Designing a minibinder against a Leptospira GatB/YqeY domain protein

Our target is a GatB/YqeY domain-containing protein from Leptospira.

Target sequence: MSVSQRQLKLIKEAAELLVMEHRLTSEEAVLVISTAIKKELSIRNTNFEKLETGSKIERTSFTRNVVKSVQDALEANPYWRSHNLDKSIDNFYRVLHKHWD

Starting binder sequence: SPEKTRKEELMERGFELLLKPFTPEIREEQRETLIEFAEAYGVDPELVKKFDFNSSDEEFLAFISKIMMQGPQLAAQQ

Folding the sequences together gives this model.
Amino acid sequence: MSVSQRQLKLIKEAAELLVMEHRLTSEEAVLVISTAIKKELSIRNTNFEKLETGSKIERTSFTRNVVKSVQDALEANPYWRSHNLDKSIDNFYRVLHKHWD
Amino acid sequence: SPEKTRKEELMERGFELLLKPFTPEIREEQRETLIEFAEAYGVDPELVKKFDFNSSDEEFLAFISKIMMQGPQLAAQQ
């Protein structure tokens, strides 16, 4: 599977969780996850190819920061907030972190 | 080697470019990709051609997200 295919898979899986659990449209979900990922790549001055060949510590830290940014976006909009936010965020982290496996 | 449809290839390319820094070169590649994407998915390509590709990064990202998710939604309604 190419880097482009893995990136697409990650974004699609993340967006599907946001649609299912937080009442986002597909468009909103893609925007939220893409904004979070793009921000973290910019802060680290990196890309997916470099992350895949980098350390597990770096990939884990990247994933946690992306999830935090998504959590902040969900908390900022009461319409998107789930009554089970802690549970959904834990599940979201696990799904995204499996990307590196 | 896996076989991919043209729609799948354009979807993958669009997300690959979306995550790159929005240099003028990347913005132009994304414009070309979105036009082809719109044609493949039945989105009006004039929407892409009329968009100001010198917009802010935030506006550009939102536009890309809209086009790329509108296509599959329209196809599913057929």

All the structures here are models, and every effect on binding is an estimate that no experiment has tested.

We begin with two replacements in the binder, Phe15Leu in helix 1 and Gln73Ala in helix 4. Phe15 rests against the target's Leu8, Ile11 and Val30, while Gln73 only grazes its Ser26. Predicted binding is improved, and we carry both forward. Leu15 still meets target Leu8 and Val30, and Ala73 has no lasting partner. The binder's Met11 and Pro72 gain contact with target Glu27, while its Leu19 leaves Ile11. Leucine may fit this hydrophobic patch more comfortably, but we cannot separate the two replacements.

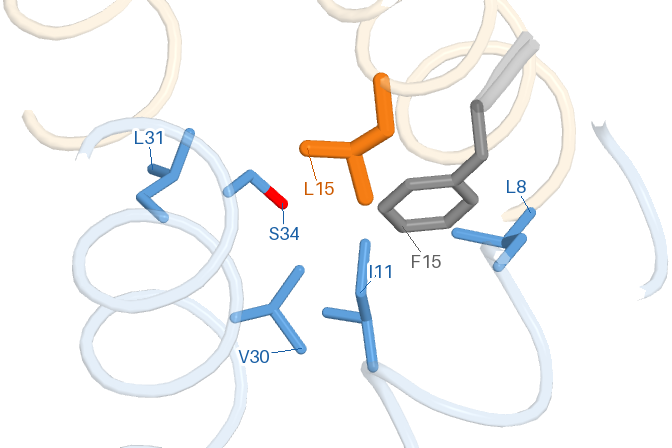
Phe15Leu, with the old side chain in gray, the new one in orange, and target Leu8, Ile11, Val30, Leu31 and Ser34 in blue. Dashes in these pictures mark polar contacts in a single prediction; some don't hold up in repeat predictions, and the text doesn't count them.

Now consider Pro21Leu, in the loop after helix 1, where the proline just brushes target Lys38. The modelled interaction gets much weaker, and no reliable bound arrangement emerges. So light a contact hardly explains the loss; perhaps proline's rigid ring holds the loop in shape.

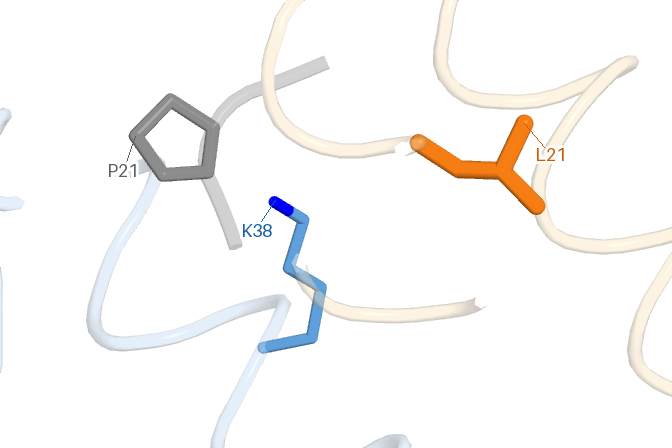
Pro21Leu, laid onto the earlier design's pose, beside target Lys38.

Leu19Gly changes a helix 1 residue that lies against target Ile37. This mutant is expected to be a far weaker binder, and its position on the target is uncertain. Glycine removes the hydrophobic side chain and tends to loosen helices, and either effect could be responsible.

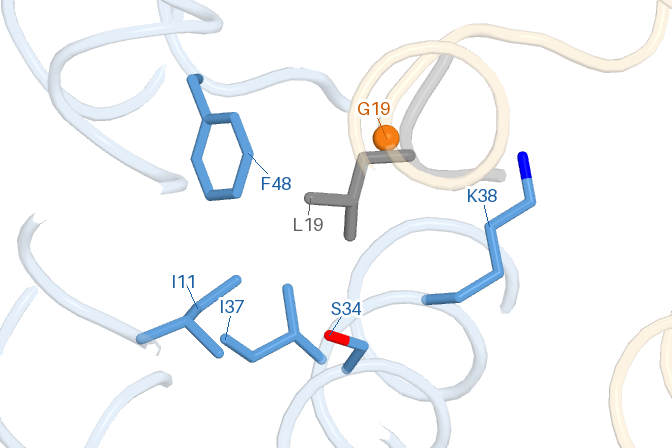
Leu19Gly, overlaid on the earlier design's pose, with target Ile11, Ile37 and Phe48.

Staying in helix 1, we pair Leu15Phe with Leu19Asn. Leu15 touches the target's Leu8 and Val30, and Leu19 its Ile37. Predicted binding is sharply reduced, with no convincing complex. Since the starting design accommodates Phe15, a polar asparagine facing a hydrophobic surface is the natural suspect, though it is not tested alone.

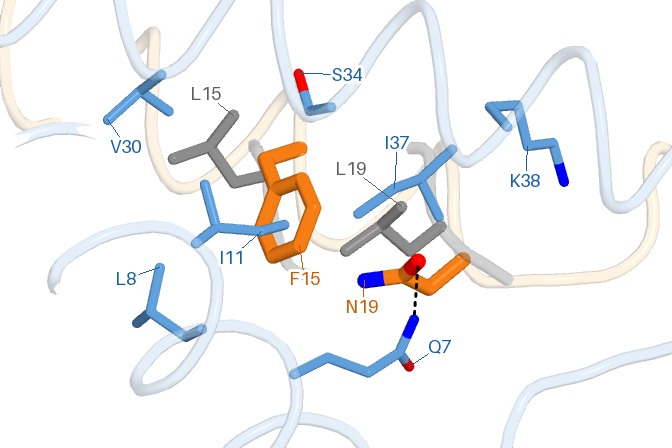
Leu15Phe and Leu19Asn, with target Leu8, Ile11, Val30 and Ile37.

What about Glu12Gln? This helix 1 glutamate leans on target Leu8 and Lys12 and forms a salt bridge with the lysine. The mutant underperforms badly in silico. Gln12 scarcely reaches Lys12, the binder shifts, and its Leu15 and Leu19 lose target Leu8 and Ile37, respectively. Glutamine is nearly the same size as glutamate but neutral, which suggests that the charge pair keeps helix 1 in register.

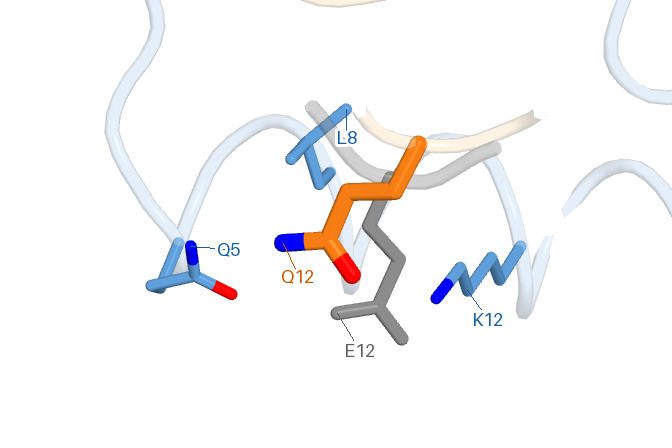
Glu12Gln, with target Gln5, Leu8 and Lys12.

Back in the loop, we combine Pro21Ala and Phe22Tyr. Both original residues meet target Lys38, the proline only faintly. The modelled interaction becomes far weaker, and the binder cannot be placed with confidence. A more flexible loop would fit the earlier proline result, but tyrosine's added hydroxyl may also contribute.

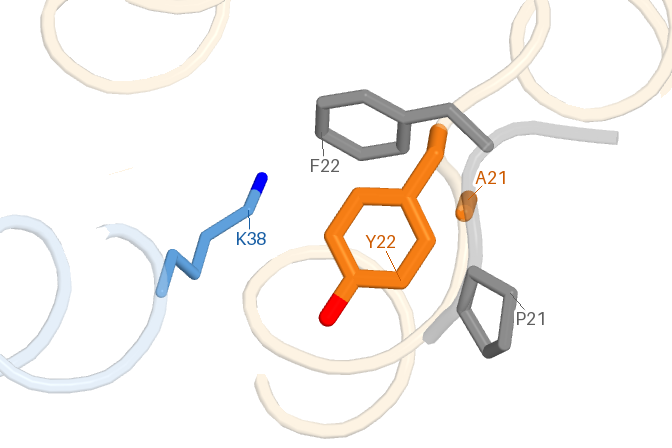
Pro21Ala and Phe22Tyr beside target Lys38.

The next mutant carries Leu18Lys in helix 1 and Leu61Ser in helix 4. Leu18 sits against target Ser34 and Lys38, and Leu61 against target Thr35, Lys38 and Lys39. Predicted binding is reduced. Lys18 hydrogen-bonds to Ser34 and Thr35 and has a backbone hydrogen bond with Lys38, and binder Glu16 picks up target Ser4, but Ser61 only skims Lys38. The new polar bonds probably fail to repay the lost packing, since a target lysine offers a long hydrocarbon stem that leucine can cover.

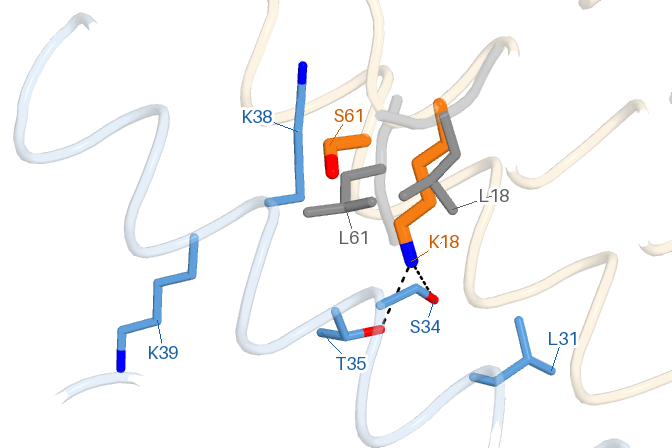
Leu18Lys and Leu61Ser, with target Ser34, Thr35, Lys38 and Lys39.

With Leu15Arg we return to the helix 1 leucine facing target Leu8 and Val30. We expect a much weaker binder from this change. There is no dependable complex to inspect, but burying a long, charged side chain in that hydrophobic patch is likely to be costly.

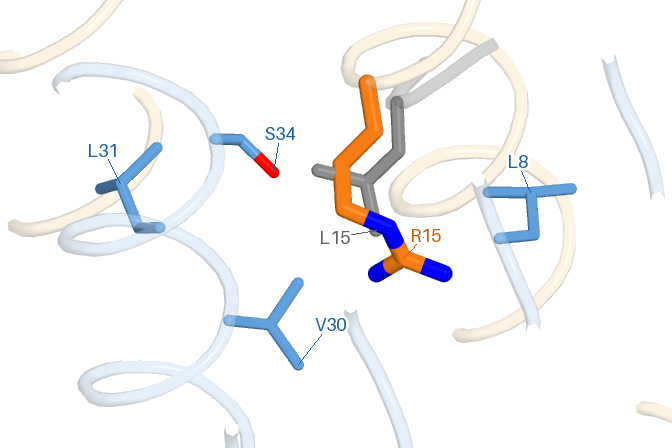
Leu15Arg among target Leu8, Val30, Leu31 and Ser34.

Take Leu18Phe in helix 1 together with Met69Ser in helix 4. Leu18 contacts the target's Ser34 and Lys38, and Met69 its Glu28 and Leu31. In silico, the pair underperforms by a wide margin and finds no clear seat on the target. The ring might crowd the interface, serine might leave a gap, or both.

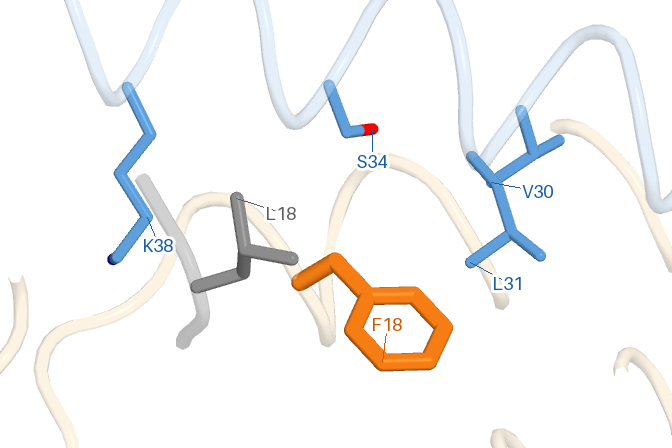
Leu18Phe, with target Val30, Leu31, Ser34 and Lys38.

In helix 4, we try Ser65His along with Ala73Gln, which restores the starting residue. Ser65 hydrogen-bonds to target Thr35, while Ala73 makes no persistent contact. The modelled interaction gets stronger, making this the best design so far. His65 keeps the hydrogen bond and also presses against target Leu31 and Thr35. Gln73 lies along target Glu28 and hydrogen-bonds to it, and binder Tyr41 gains a hydrogen bond to target Glu27. Both new side chains combine packing with polar bonding, so either could account for the gain.

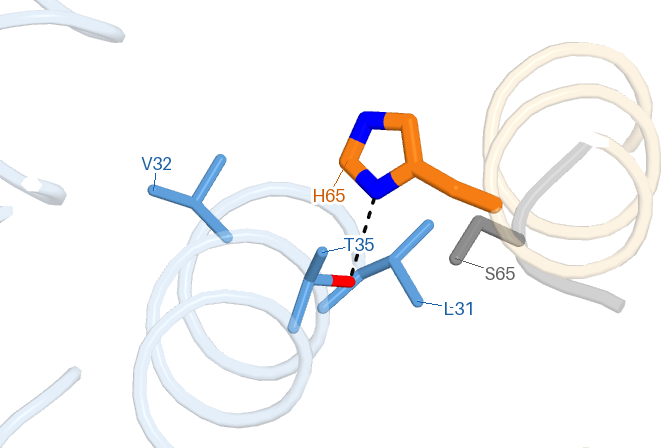
Ser65His, with target Leu31, Val32 and Thr35.

On that design we make Phe22Tyr in the loop and Tyr41Lys in helix 2. Phe22 rests on target Lys38, and Tyr41 both touches and hydrogen-bonds to target Glu27. Predicted binding is greatly reduced, leaving no trustworthy view of the contacts. Any attraction between lysine and Glu27 is apparently insufficient. Phe22Tyr has appeared in a large loss before, but never alone, so the cause stays open.

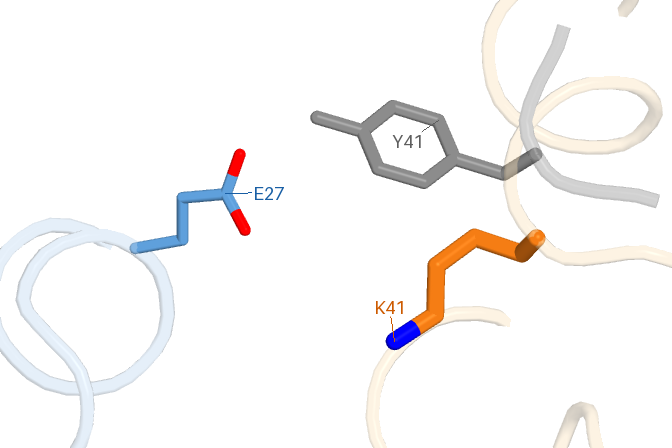
Tyr41Lys, laid onto the earlier design's pose, beside target Glu27.

Next come Lys20His in the loop and Leu61Asp in helix 4. Lys20 has a backbone hydrogen bond with target Lys38, and Leu61 covers target Thr35, Lys38 and Lys39. The result is expected to be a far weaker binder, with no well-defined placement. Aspartate might look attractive beside lysines, yet this site seems to prefer a hydrophobic partner, as the Leu61Ser mutant also suggests. The histidine may share the blame.

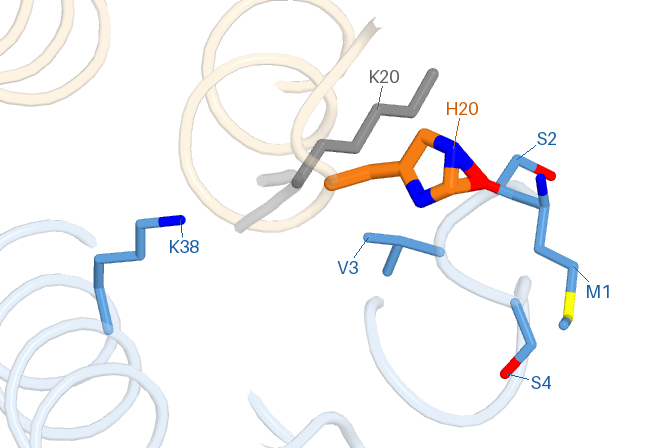
Lys20His, with target Met1, Ser2, Val3, Ser4 and Lys38.

Met69Ile alters a helix 4 residue that now reaches target Glu28, Leu31 and Trp80. Here the modelled interaction gets much weaker. Ile69 retains only Leu31, binder Leu15 loses its own contact with that residue, and the hydrogen bonds from binder Tyr41 and His65 disappear. Methionine's long, flexible chain probably reaches where a shorter, branched one cannot, and helps seat its neighbors.

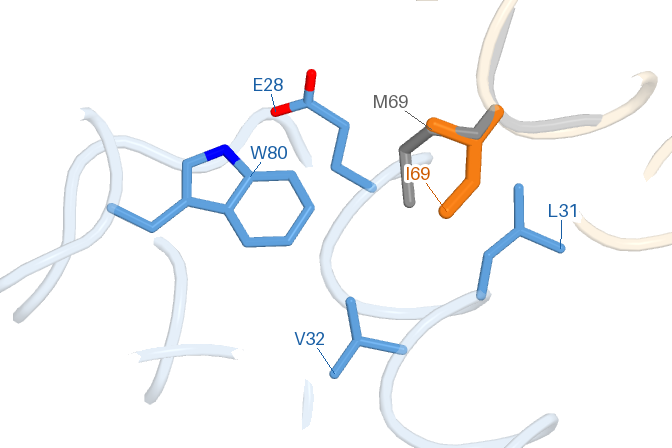
Met69Ile, with target Glu28, Leu31, Val32 and Trp80.

A turn further along helix 4 is Pro72Ile, where the proline contacts target Glu27. This mutant outperforms the best design so far in silico, and we keep it. Ile72 spans target Glu27, Glu28 and Leu31, although binder Met11 lets go of Glu27. Broader packing is a likely reason, and removing a proline may also steady the helix.

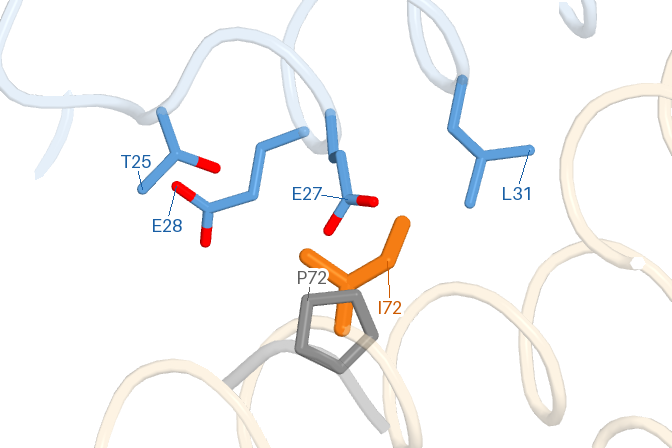
Pro72Ile, with target Thr25, Glu27, Glu28 and Leu31.

Where helix 1 meets the loop, we combine Leu19Val and Lys20Arg. Leu19 touches target Ile37, and Lys20 makes its backbone hydrogen bond with target Lys38. Predicted binding is reduced. Arg20 preserves that bond, whereas Val19 only grazes target Gln7, Ile11 and Leu41. That points toward valine being too small, without clearing the arginine.

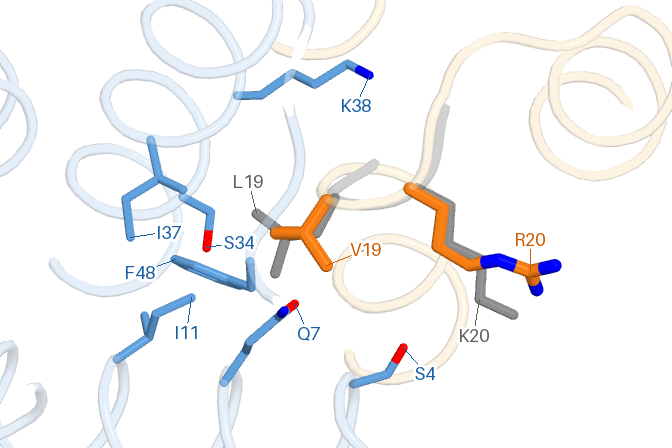
Leu19Val and Lys20Arg, with target Gln7, Ile11, Ile37 and Lys38.

Another mutant joins Glu16Pro and Leu19Ile in helix 1, where the old residues meet target Leu8 and Ile37, respectively. It underperforms in silico. Pro16 has no stable contact, and Ile19 merely brushes target Lys38, Leu41 and Phe48. The binder's Leu15 loses target Leu31 and its Leu18 loses Lys38, though its Met11 regains Glu27. Proline may distort the helix, but its effect is mixed with that of isoleucine.

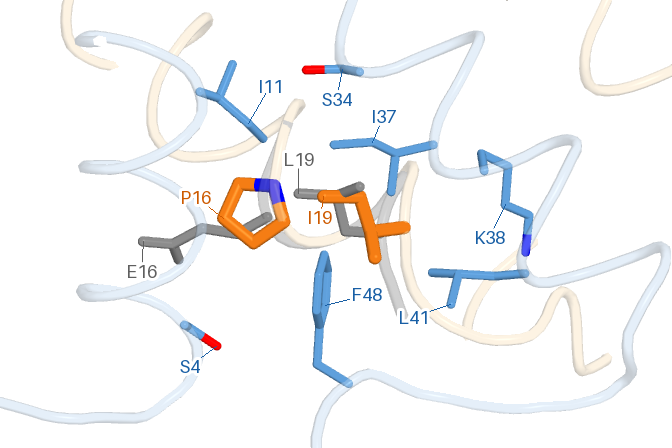
Glu16Pro and Leu19Ile, with target Ile37, Lys38, Leu41 and Phe48.

Now we pair Leu19Ile with Leu61Phe, changing the helix 1 leucine on target Ile37 and the helix 4 leucine on target Thr35, Lys38 and Lys39. Predicted binding is essentially unchanged, and neither replacement is kept. Ile19 moves to target Ser4, while Phe61 holds both lysines. Binder Glu16 and Lys20 also engage Ser4, and binder Leu18 gains a backbone hydrogen bond with Lys38, but Ile72 loses target Glu28. The gains and losses appear to balance, so the Ile37 contact may be replaceable.

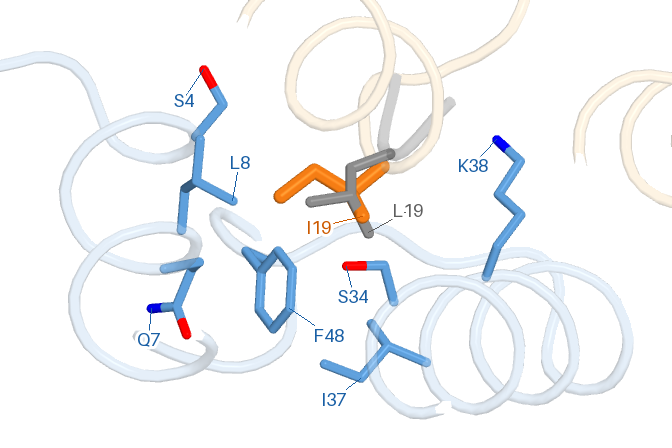
Leu19Ile, with target Ser4, Gln7, Leu8, Ile37 and Lys38.

The best design overall therefore carries Phe15Leu, Ser65His and Pro72Ile, with position 73 back at glutamine. It is expected to be a much stronger binder than the starting design, and its interface is predicted with confidence.

Final binder sequence: SPEKTRKEELMERGLELLLKPFTPEIREEQRETLIEFAEAYGVDPELVKKFDFNSSDEEFLAFIHKIMMQGIQLAAQQ

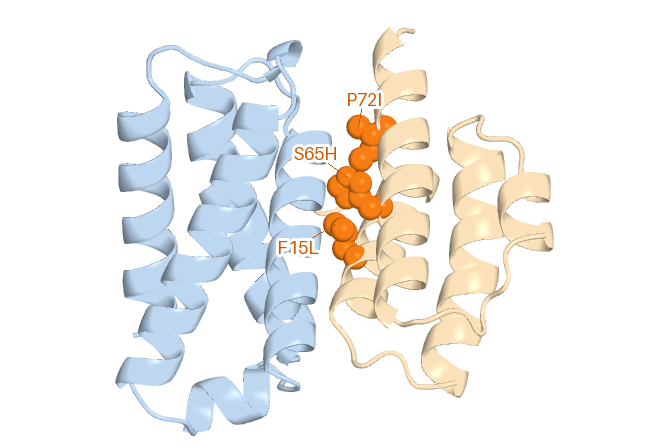
The whole final complex, with the target in pale blue, the binder in pale orange, and side chains that differ from the start as orange spheres.

So what does this target want? Along the binder's helix 1, the predictions favor a negative charge at position 12 for target Lys12, leucine at 15 for the target's Leu8, Val30 and Leu31, and leucine at 18 for its Ser34 and Lys38. Position 19 appears to need a sizeable hydrophobic side chain, with leucine the safest choice. Around target Lys38, they favor keeping the binder's Lys20, Pro21 and Phe22 loop, and a large hydrophobic residue at 61.

Further along helix 4, the predictions favor histidine at 65 for target Thr35, methionine at 69 reaching target Trp80, and isoleucine at 72, all gathered around target Leu31. Binder Tyr41 and Gln73 add hydrogen bonds to target Glu27 and Glu28. The clearest things to avoid are neutralizing position 12, putting arginine at 15, stripping the side chain from 19, and giving up Pro21 or Met69. Small polar or acidic residues at 61 and proline at 16 also look unfavorable in the models, although that evidence comes only from paired replacements.